Mutating a minibinder against a LexA DNA-binding domain protein

The target is a LexA repressor DNA-binding domain-containing protein from an unclassified Candidatus Saccharibacteria organism. The binder is a three-helix miniprotein of 63 residues. Every structure and outcome here is a computed prediction, and none is an experimental measurement.

Target sequence: MNASPQNPRATKKQHELLSFIDGFIKGNGYGPSYREVMRALEYKSVSTVAAHINSLIAKGYLEKTDTSARSLRMAHMPESEQPHSAWLRQALRQKRTTLRTVDTATSREQVAAIDTVARLFDITL

Starting binder: MEAIDRFMWSRFRRLSPSQRRELRSRLRRALRSNGYRLPFAGPGSPAYDEYLIRPFLLIVLPN

Predicted structure:
Amino acid sequence: MNASPQNPRATKKQHELLSFIDGFIKGNGYGPSYREVMRALEYKSVSTVAAHINSLIAKGYLEKTDTSARSLRMAHMPESEQPHSAWLRQALRQKRTTLRTVDTATSREQVAAIDTVARLFDITL
Amino acid sequence: MEAIDRFMWSRFRRLSPSQRRELRSRLRRALRSNGYRLPFAGPGSPAYDEYLIRPFLLIVLPN
């Protein structure tokens, strides 16, 4: 599990990249070129930008509609109406039910964490 | 997992500083009690929040 987290800066960079692209499109009506991304976010090379963008496209966060430099767009994913939010609610509910049948310090801490996440993220369990 | 990560991150960014501190404290306790090694970075590091949220999801979600 923790073998992959040596890449936390890449996750932060991916979030910054999505935010920049979204704002650029809102302000201009078209997607930024990779060079514009490189300059705005201080990447060392366009190839690094391309690798990150390709990863985000593979993950479903971004799309290109054609081969044009300006065709980069945010994927159609409503933030709060994702099937994943309904699935997450069910997973949290099921896990909480299971944990409540086991009364240990560990299970109580995990139930408390689930309840806190649900409350703060407005997930009705 | 990527869509769930994105959802969790978007919600986290909406929280107030005090709500973020509450969430961090709760997640840290749950991870510690489950034997996870907590991140070396302090609470002020952006990476710290990702090191708490992602392992928590792996604990509560089915494979």

The site lies mainly on two helical stretches of the target, from H84 to K95 and from T106 to F121. They present hydrophobic side chains such as W87, L88, V117 and F121, alongside the charged E109 and R119. All mutations are in the binder, and each variant is compared with the parent, meaning the best design so far.

The binder's I4, in helix 1, rests against the target's H84 and W87. After I4->R, how well does this binder bind? Probably about as well as before, so the parent stays. The pose shifts, and arginine keeps W87 while letting go of H84. Its long stem can plausibly stand in for isoleucine against the aromatic ring.

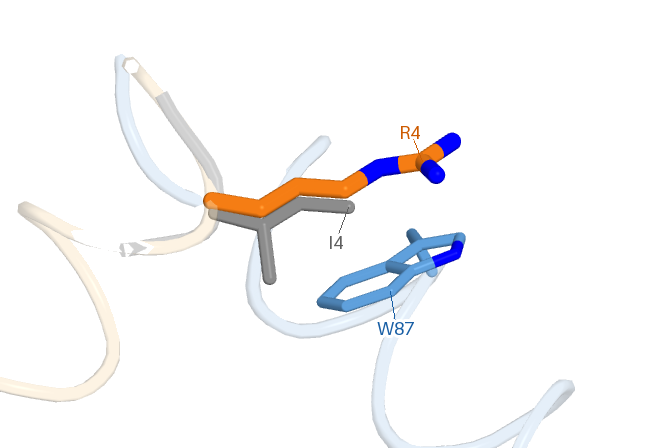
I4->R beside the target's W87, with the old binder overlaid on the new pose, the old side chain gray, the new one orange and the target blue. In every panel, a dashed line is a polar contact in that particular model; the description keeps to bonds found in a majority of the models.

Would you expect M8->E + E22->D + Y36->K + F56->D to help engage the target? In the parent, M8 touches the target's F121, E22 meets its T116 and R119, and F56 in helix 3 covers its A113, I114 and V117. Y36, in a loop, has no steady partner. No, the prediction is that engagement suffers greatly, and no reliable pose emerges. Placing carboxylates against hydrophobic surface is a likely cause, though no single mutation can be blamed.

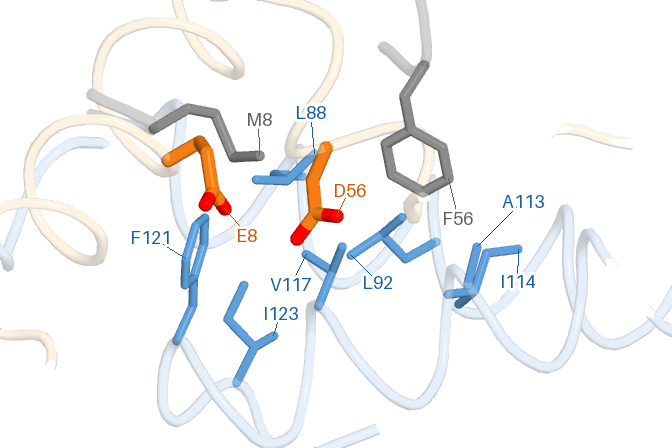
F56->D and M8->E on the parent's pose, near target residues including L88, I114, V117 and F121.

Consider W9->K + L23->F + F56->V + I59->M. L23, in helix 2, sits against the target's V117, L120 and F121, next to the patch under F56. I59 grazes the target's K95 and Q110, and W9 makes no steady contact. Is it true that this variant binds less tightly than the parent? True, it is predicted to bind far less tightly, with no dependable pose. Enlarging L23 while shrinking F56 may spoil the fit even though both remain hydrophobic.

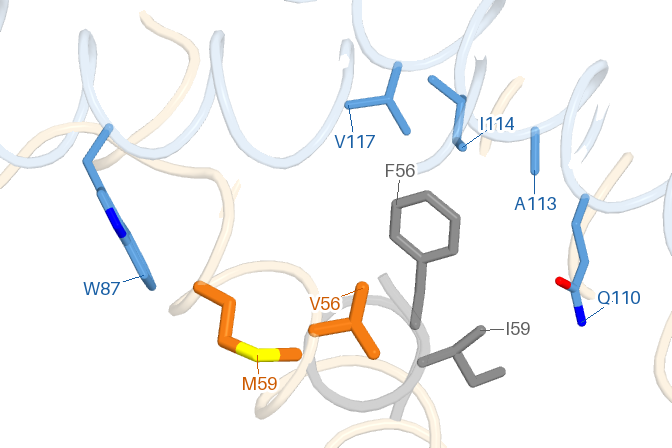
F56->V and I59->M on the parent's pose, with the target's W87, Q110, A113, I114 and V117.

S10, in helix 1, has no lasting contact with the target. Should we expect S10->R to leave binding intact, or change it? It should leave it intact, and the parent is retained. The binder's R10 and R11 both form salt bridges with the target's E79, while its R6 comes near the target's like-charged K26. Exposed salt bridges often add little, and repulsion may offset them.

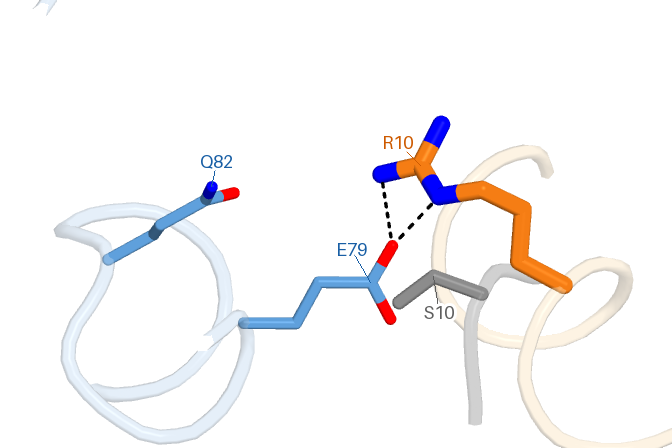
S10->R with the target's E79 and Q82.

R29, in helix 2, forms a salt bridge with the target's E109, and L57 just brushes the target's L88. Does R29->E + L57->M reduce binding? No, predicted binding holds, and the parent stays. E29 now sits near a like charge, M57 remains marginal, and in the shifted pose the binder's R26 hydrogen-bonds to the target's T116. The original salt bridge appears dispensable.

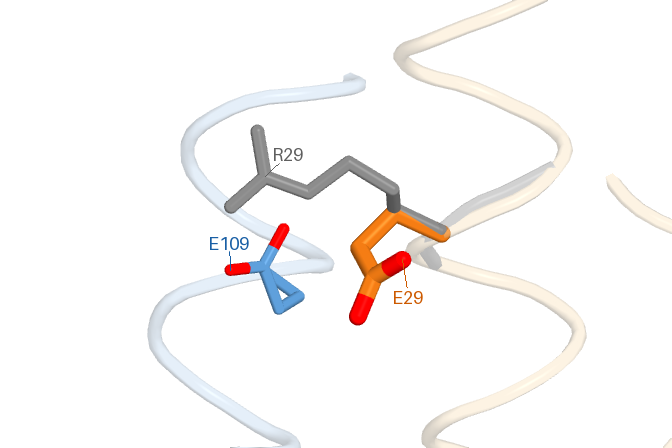
R29->E beside the target's E109, with the old binder overlaid on the new pose.

R37 lies in a loop without a steady target partner. Is binding gained or reduced with R37->H? Neither, as it is computed to be about the same, and the mutation is set aside. The pose moves, but histidine finds no partner either.

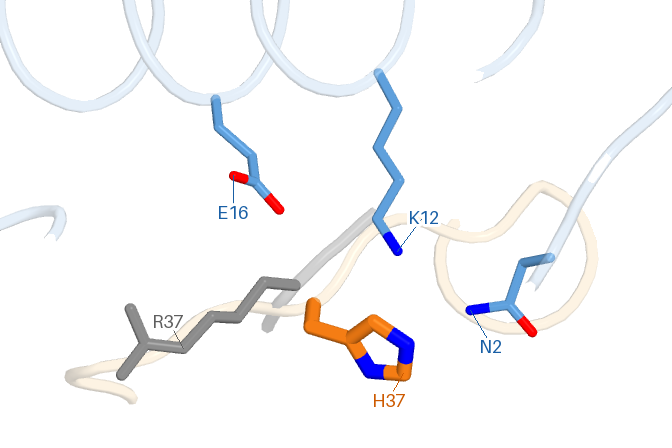
R37->H with the target's N2, K12 and E16, the old binder overlaid on the new pose.

E50, in helix 3, also lacks a steady target contact. After E50->R, how well does the binder bind? Probably much as before, so the parent is unchanged. Arginine remains unengaged, although a shift in pose brings the binder's M8 against the target's L88. The reversed charge is probably too far from the target to matter.

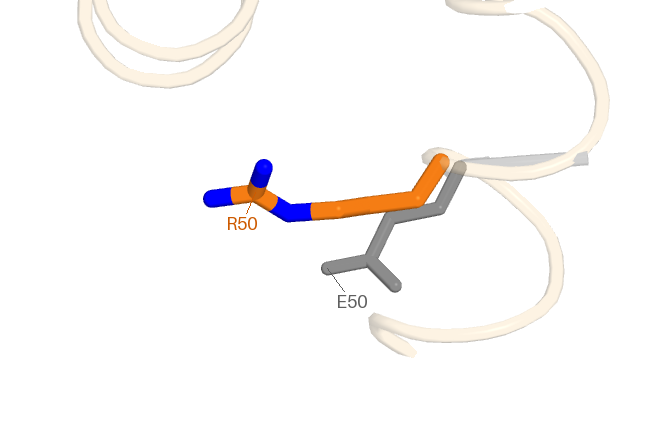
E50->R, with the old binder overlaid on the new pose and no target residue near enough to draw.

A30, in helix 2, touches the target's Q110. Would you expect A30->D to help engagement? No, engagement seems unaffected in the prediction, and alanine stays. Aspartate hydrogen-bonds to the backbone of Q110 and reaches the target's A113. As the pose shifts, the binder's R11 pairs with the target's E79, but its A3 and L23 leave the target's H84 and V117, respectively. Gains and losses may cancel.

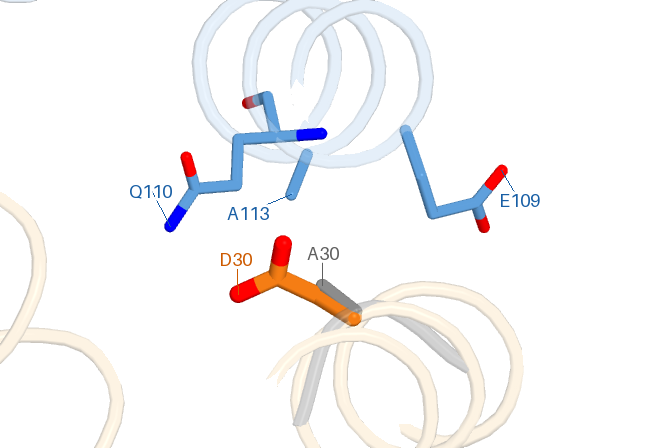
A30->D with the target's E109, Q110 and A113, the old binder overlaid on the new pose.

Take Q19->V + N34->Q + R37->F + Y51->I. Q19 leans on the target's L120, N34 hydrogen-bonds to the target's Q110, and R37 and Y51 have no steady partners. Is it true that this variant binds less tightly? True, modelled binding is much weaker and the pose is uncertain. Valine at 19 may suit the helix and its partly exposed setting poorly, but the cause is not isolated.

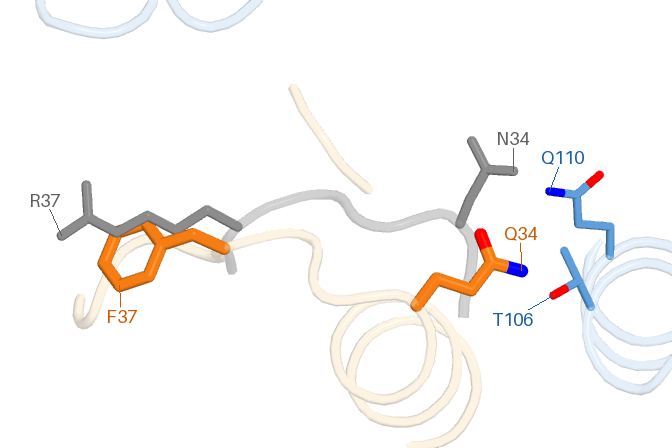
N34->Q and R37->F on the parent's pose, with the target's T106 and Q110.

Should we expect W9->E + F56->M to leave binding intact, or change it? Of the old residues, only F56 steadily touches the target, at A113, I114 and V117. The predicted change is greatly for the worse, with no trustworthy pose. Flexible methionine may be a poor substitute for a flat ring, or losing W9 may unsettle the binder's own fold.

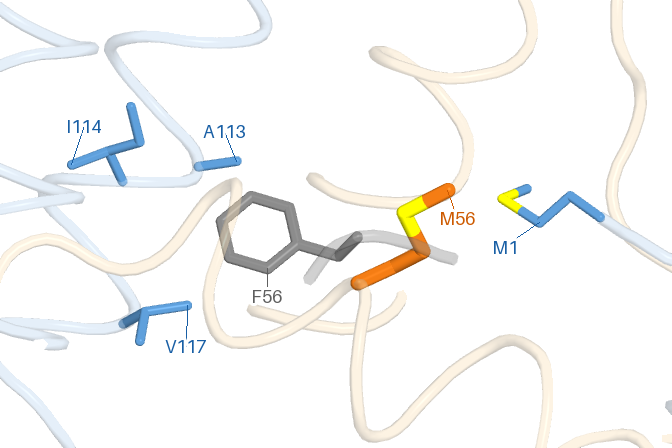
F56->M on the parent's pose, with the target's M1, A113, I114 and V117.

R11 lies against the target's F121, E22 touches the target's T116 and pairs with its R119, and W9 and P46 have no steady contacts. Does W9->E + R11->F + E22->Y + P46->W reduce binding? Yes, predicted binding falls sharply, and the binder cannot be placed with confidence. Tyrosine cannot supply the charge that pairs with R119, though the other mutations could matter as much.

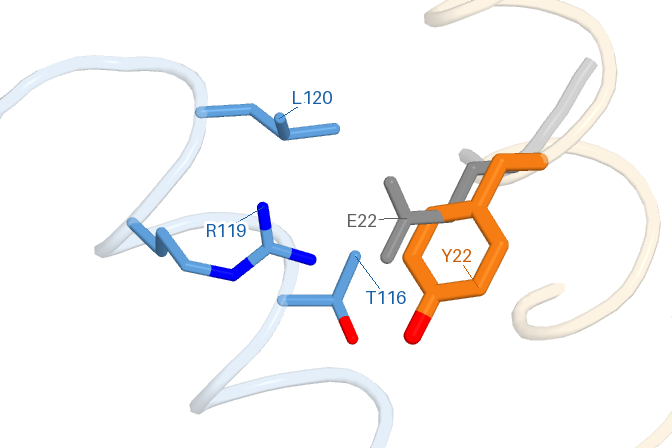
E22->Y on the parent's pose, with the target's T116, R119 and L120.

Is binding gained or reduced with R11->W + E22->N + A30->L + E50->S? R11, E22 and A30 meet the target at F121, R119 and Q110 respectively, while E50 is unengaged. It is predicted to be greatly reduced, with no settled pose. This variant shares with the previous one an aromatic at 11 and a neutral residue at 22, so crowding and a lost salt bridge are both suspects.

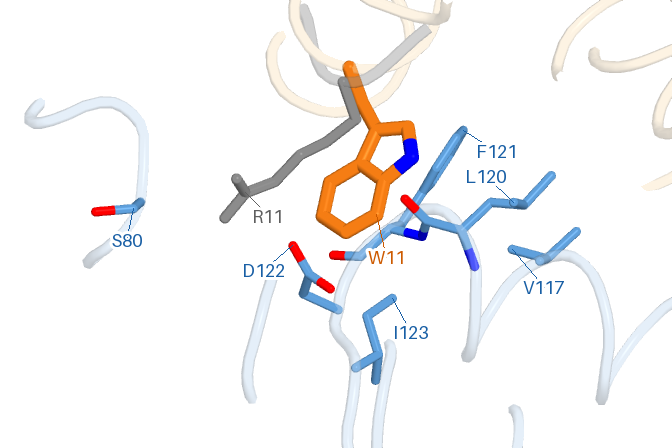
R11->W on the parent's pose, near target residues including L120, F121 and D122.

L23 and F56 flank the target's V117, R29 pairs with the target's E109, and I59 is peripheral. After L23->M + R29->E + F56->Y + I59->F, how well does the binder bind? Probably less well than before, and no convincing pose appears. Since R29->E is tolerated in an earlier variant, suspicion falls on the other mutations, such as the hydroxyl that tyrosine brings to a hydrophobic patch.

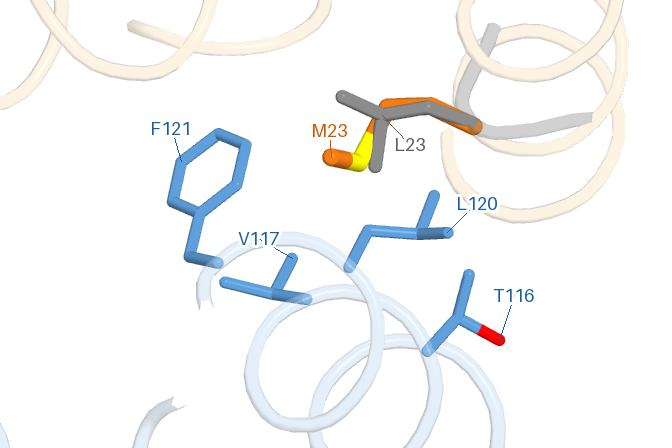
L23->M on the parent's pose, with the target's T116, V117, L120 and F121.

Would you expect I4->L + L23->Y + S33->Q + L58->W to help? I4 touches the target's H84 and W87, and L23 its V117, L120 and F121. S33 meets the target's T106 and E109, with a backbone hydrogen bond to T106, and L58 has no steady contact. No, it should hinder engagement, and the pose is unreliable. Tyrosine may be too bulky and polar for the space leucine fills, although this remains an inference.

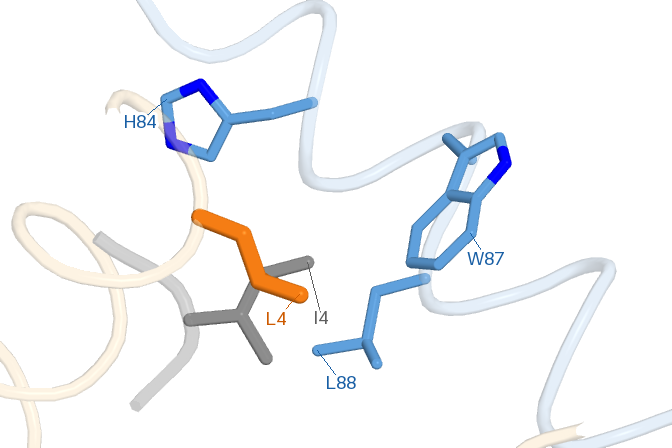
I4->L with the target's H84, W87 and L88.

Q19, in helix 2, rests on the target's L120. Is it true that the Q19->W variant binds less tightly than the parent? True, it is computed to bind far less tightly, with no credible pose. Here a single mutation is responsible. Although L120 is hydrophobic, this rim position seems to prefer a slender polar side chain to a large ring.

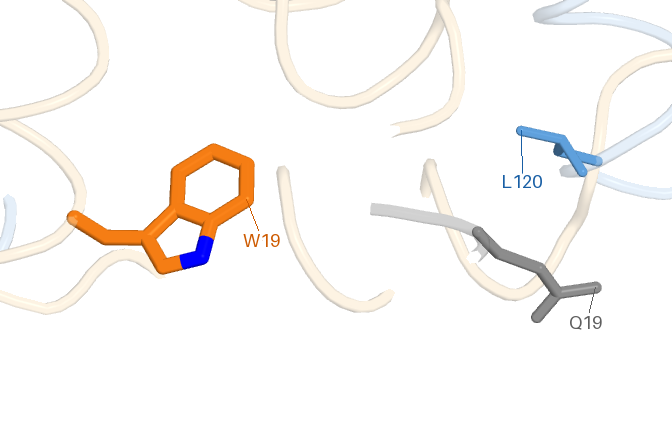
Q19->W on the parent's pose, beside the target's L120.

Should we expect R11->K + E22->D + Y36->W + L58->M to leave binding intact, or change it? R11 contacts the target's F121 and E22 its T116 and R119, while Y36 and L58 have no steady partners. The expected change is for the worse. K11 keeps F121 and D22 keeps the salt bridge, but D22 no longer reaches T116, and the shifted pose takes the binder's L15 off F121. Preserving charge may not be enough when side chains shorten.

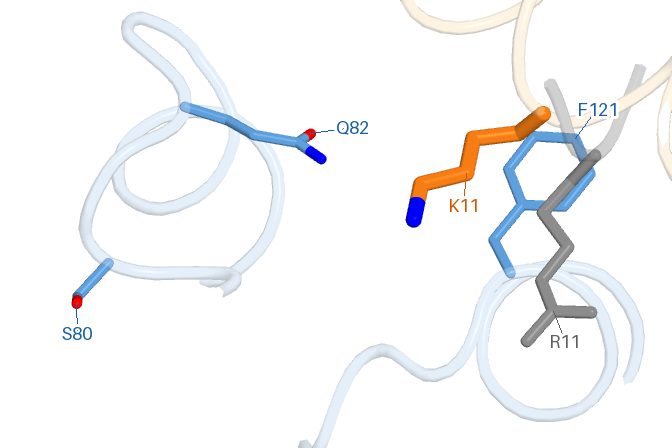
R11->K with the target's S80, Q82 and F121.

M8, in helix 1, touches the target's F121. Does M8->F reduce binding? No, it increases predicted binding, and this variant becomes the parent. The pose adjusts, and phenylalanine contacts the target's V117 as well as F121. A broad, rigid ring probably fills this hydrophobic space more completely than methionine does.

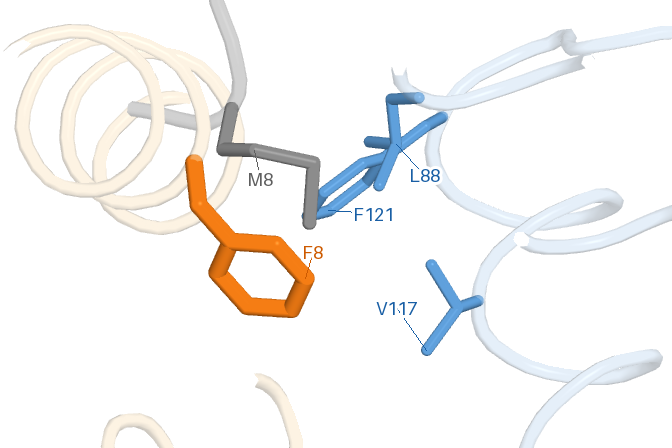
M8->F with the target's L88, V117 and F121.

Is binding gained or reduced with I4->R + S10->R + Q19->E + V60->I? In the new parent, I4 touches the target's H84 and W87, Q19 its L120, and V60 its L92, K95 and I114, while S10 is free. It is gained, according to the prediction, and all these mutations are carried forward.

In the shifted pose, R4 keeps the target's W87, and R10 lies on its M77 and pairs with its E81. E19 keeps L120 and adds a salt bridge to the target's R9. I60 moves to the target's Q110 and makes a backbone hydrogen bond with K95. The binder's R14 reaches the target's K59 and its L61 reaches L92, while its F56 loses I114. I4->R and S10->R are each neutral alone in the starting design, so the gain may come from the other mutations or from the combination.

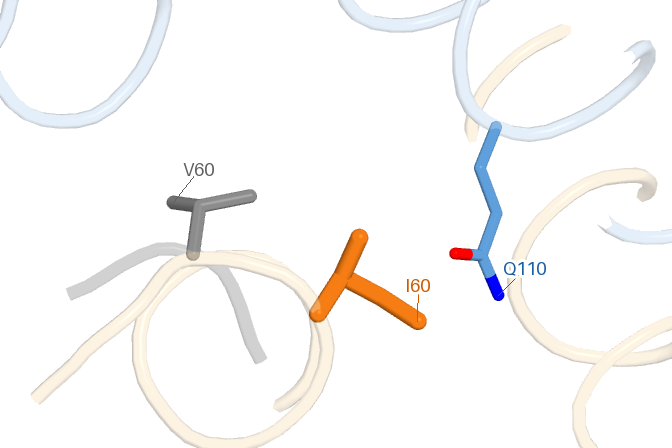
V60->I beside the target's Q110, with the old binder overlaid on the new pose.

W9 still has no steady target contact, and N34 hydrogen-bonds to the target's Q110. After W9->Y + N34->K, how well does the binder bind? Probably better than before, and this variant becomes the parent. Y9 remains unengaged, and K34 lies against Q110 without the hydrogen bond. The binder's R13 gains a hydrogen bond to the backbone of the target's A58, while its R14 leaves K59 and its I60 loses the bond to K95. These contacts do not clearly explain the gain.

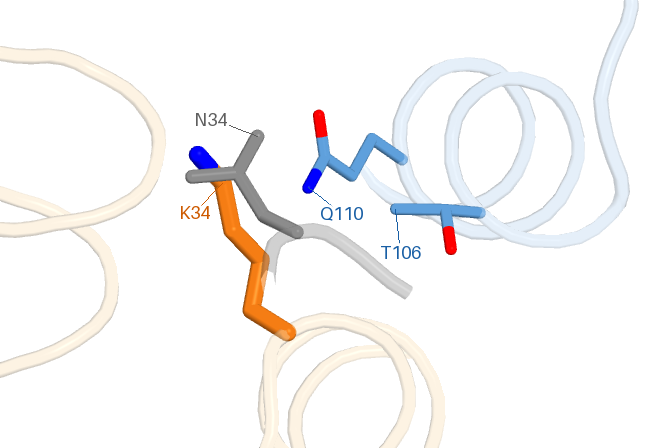
N34->K with the target's T106 and Q110.

That variant is the best overall, carrying I4->R + M8->F + W9->Y + S10->R + Q19->E + N34->K + V60->I. It is predicted to bind far better than the starting design, with a confidently modelled interface.

Final binder: MEARDRFFYRRFRRLSPSERRELRSRLRRALRSKGYRLPFAGPGSPAYDEYLIRPFLLIILPN

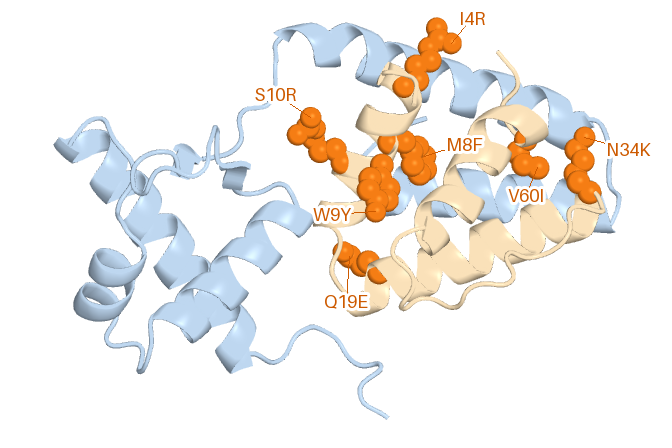
The whole final complex, with the target pale blue, the binder pale orange and the side chains that differ from the start as orange spheres.

The predictions favor a binder that covers the target's hydrophobic patch at L88, V117, L120 and F121, using F7, F8, L15, L23 and F56, with L61 against the target's L92 and I114. Phenylalanine at binder position 8 is the only improvement traced to a single mutation. Leucine at 23 and phenylalanine at 56 look worth keeping, since every variant replacing either fares worse, though always with other mutations present.

Around that patch, the predictions favor long polar side chains on the binder: R11 against the target's F121, E22 paired with its R119, glutamate or glutamine at 19 beside its L120, and arginines at 10, 13 and 14 reaching its E81 and the backbone of A58 and G60. Binder positions 4, 29, 30, 37 and 50 tolerate some changes of charge, and position 9 may need an aromatic ring for the binder's own structure. The predictions argue against tryptophan at 19 and, less directly, against acidic residues facing the hydrophobic patch and against bulky rings or shortened side chains at 11 and 22.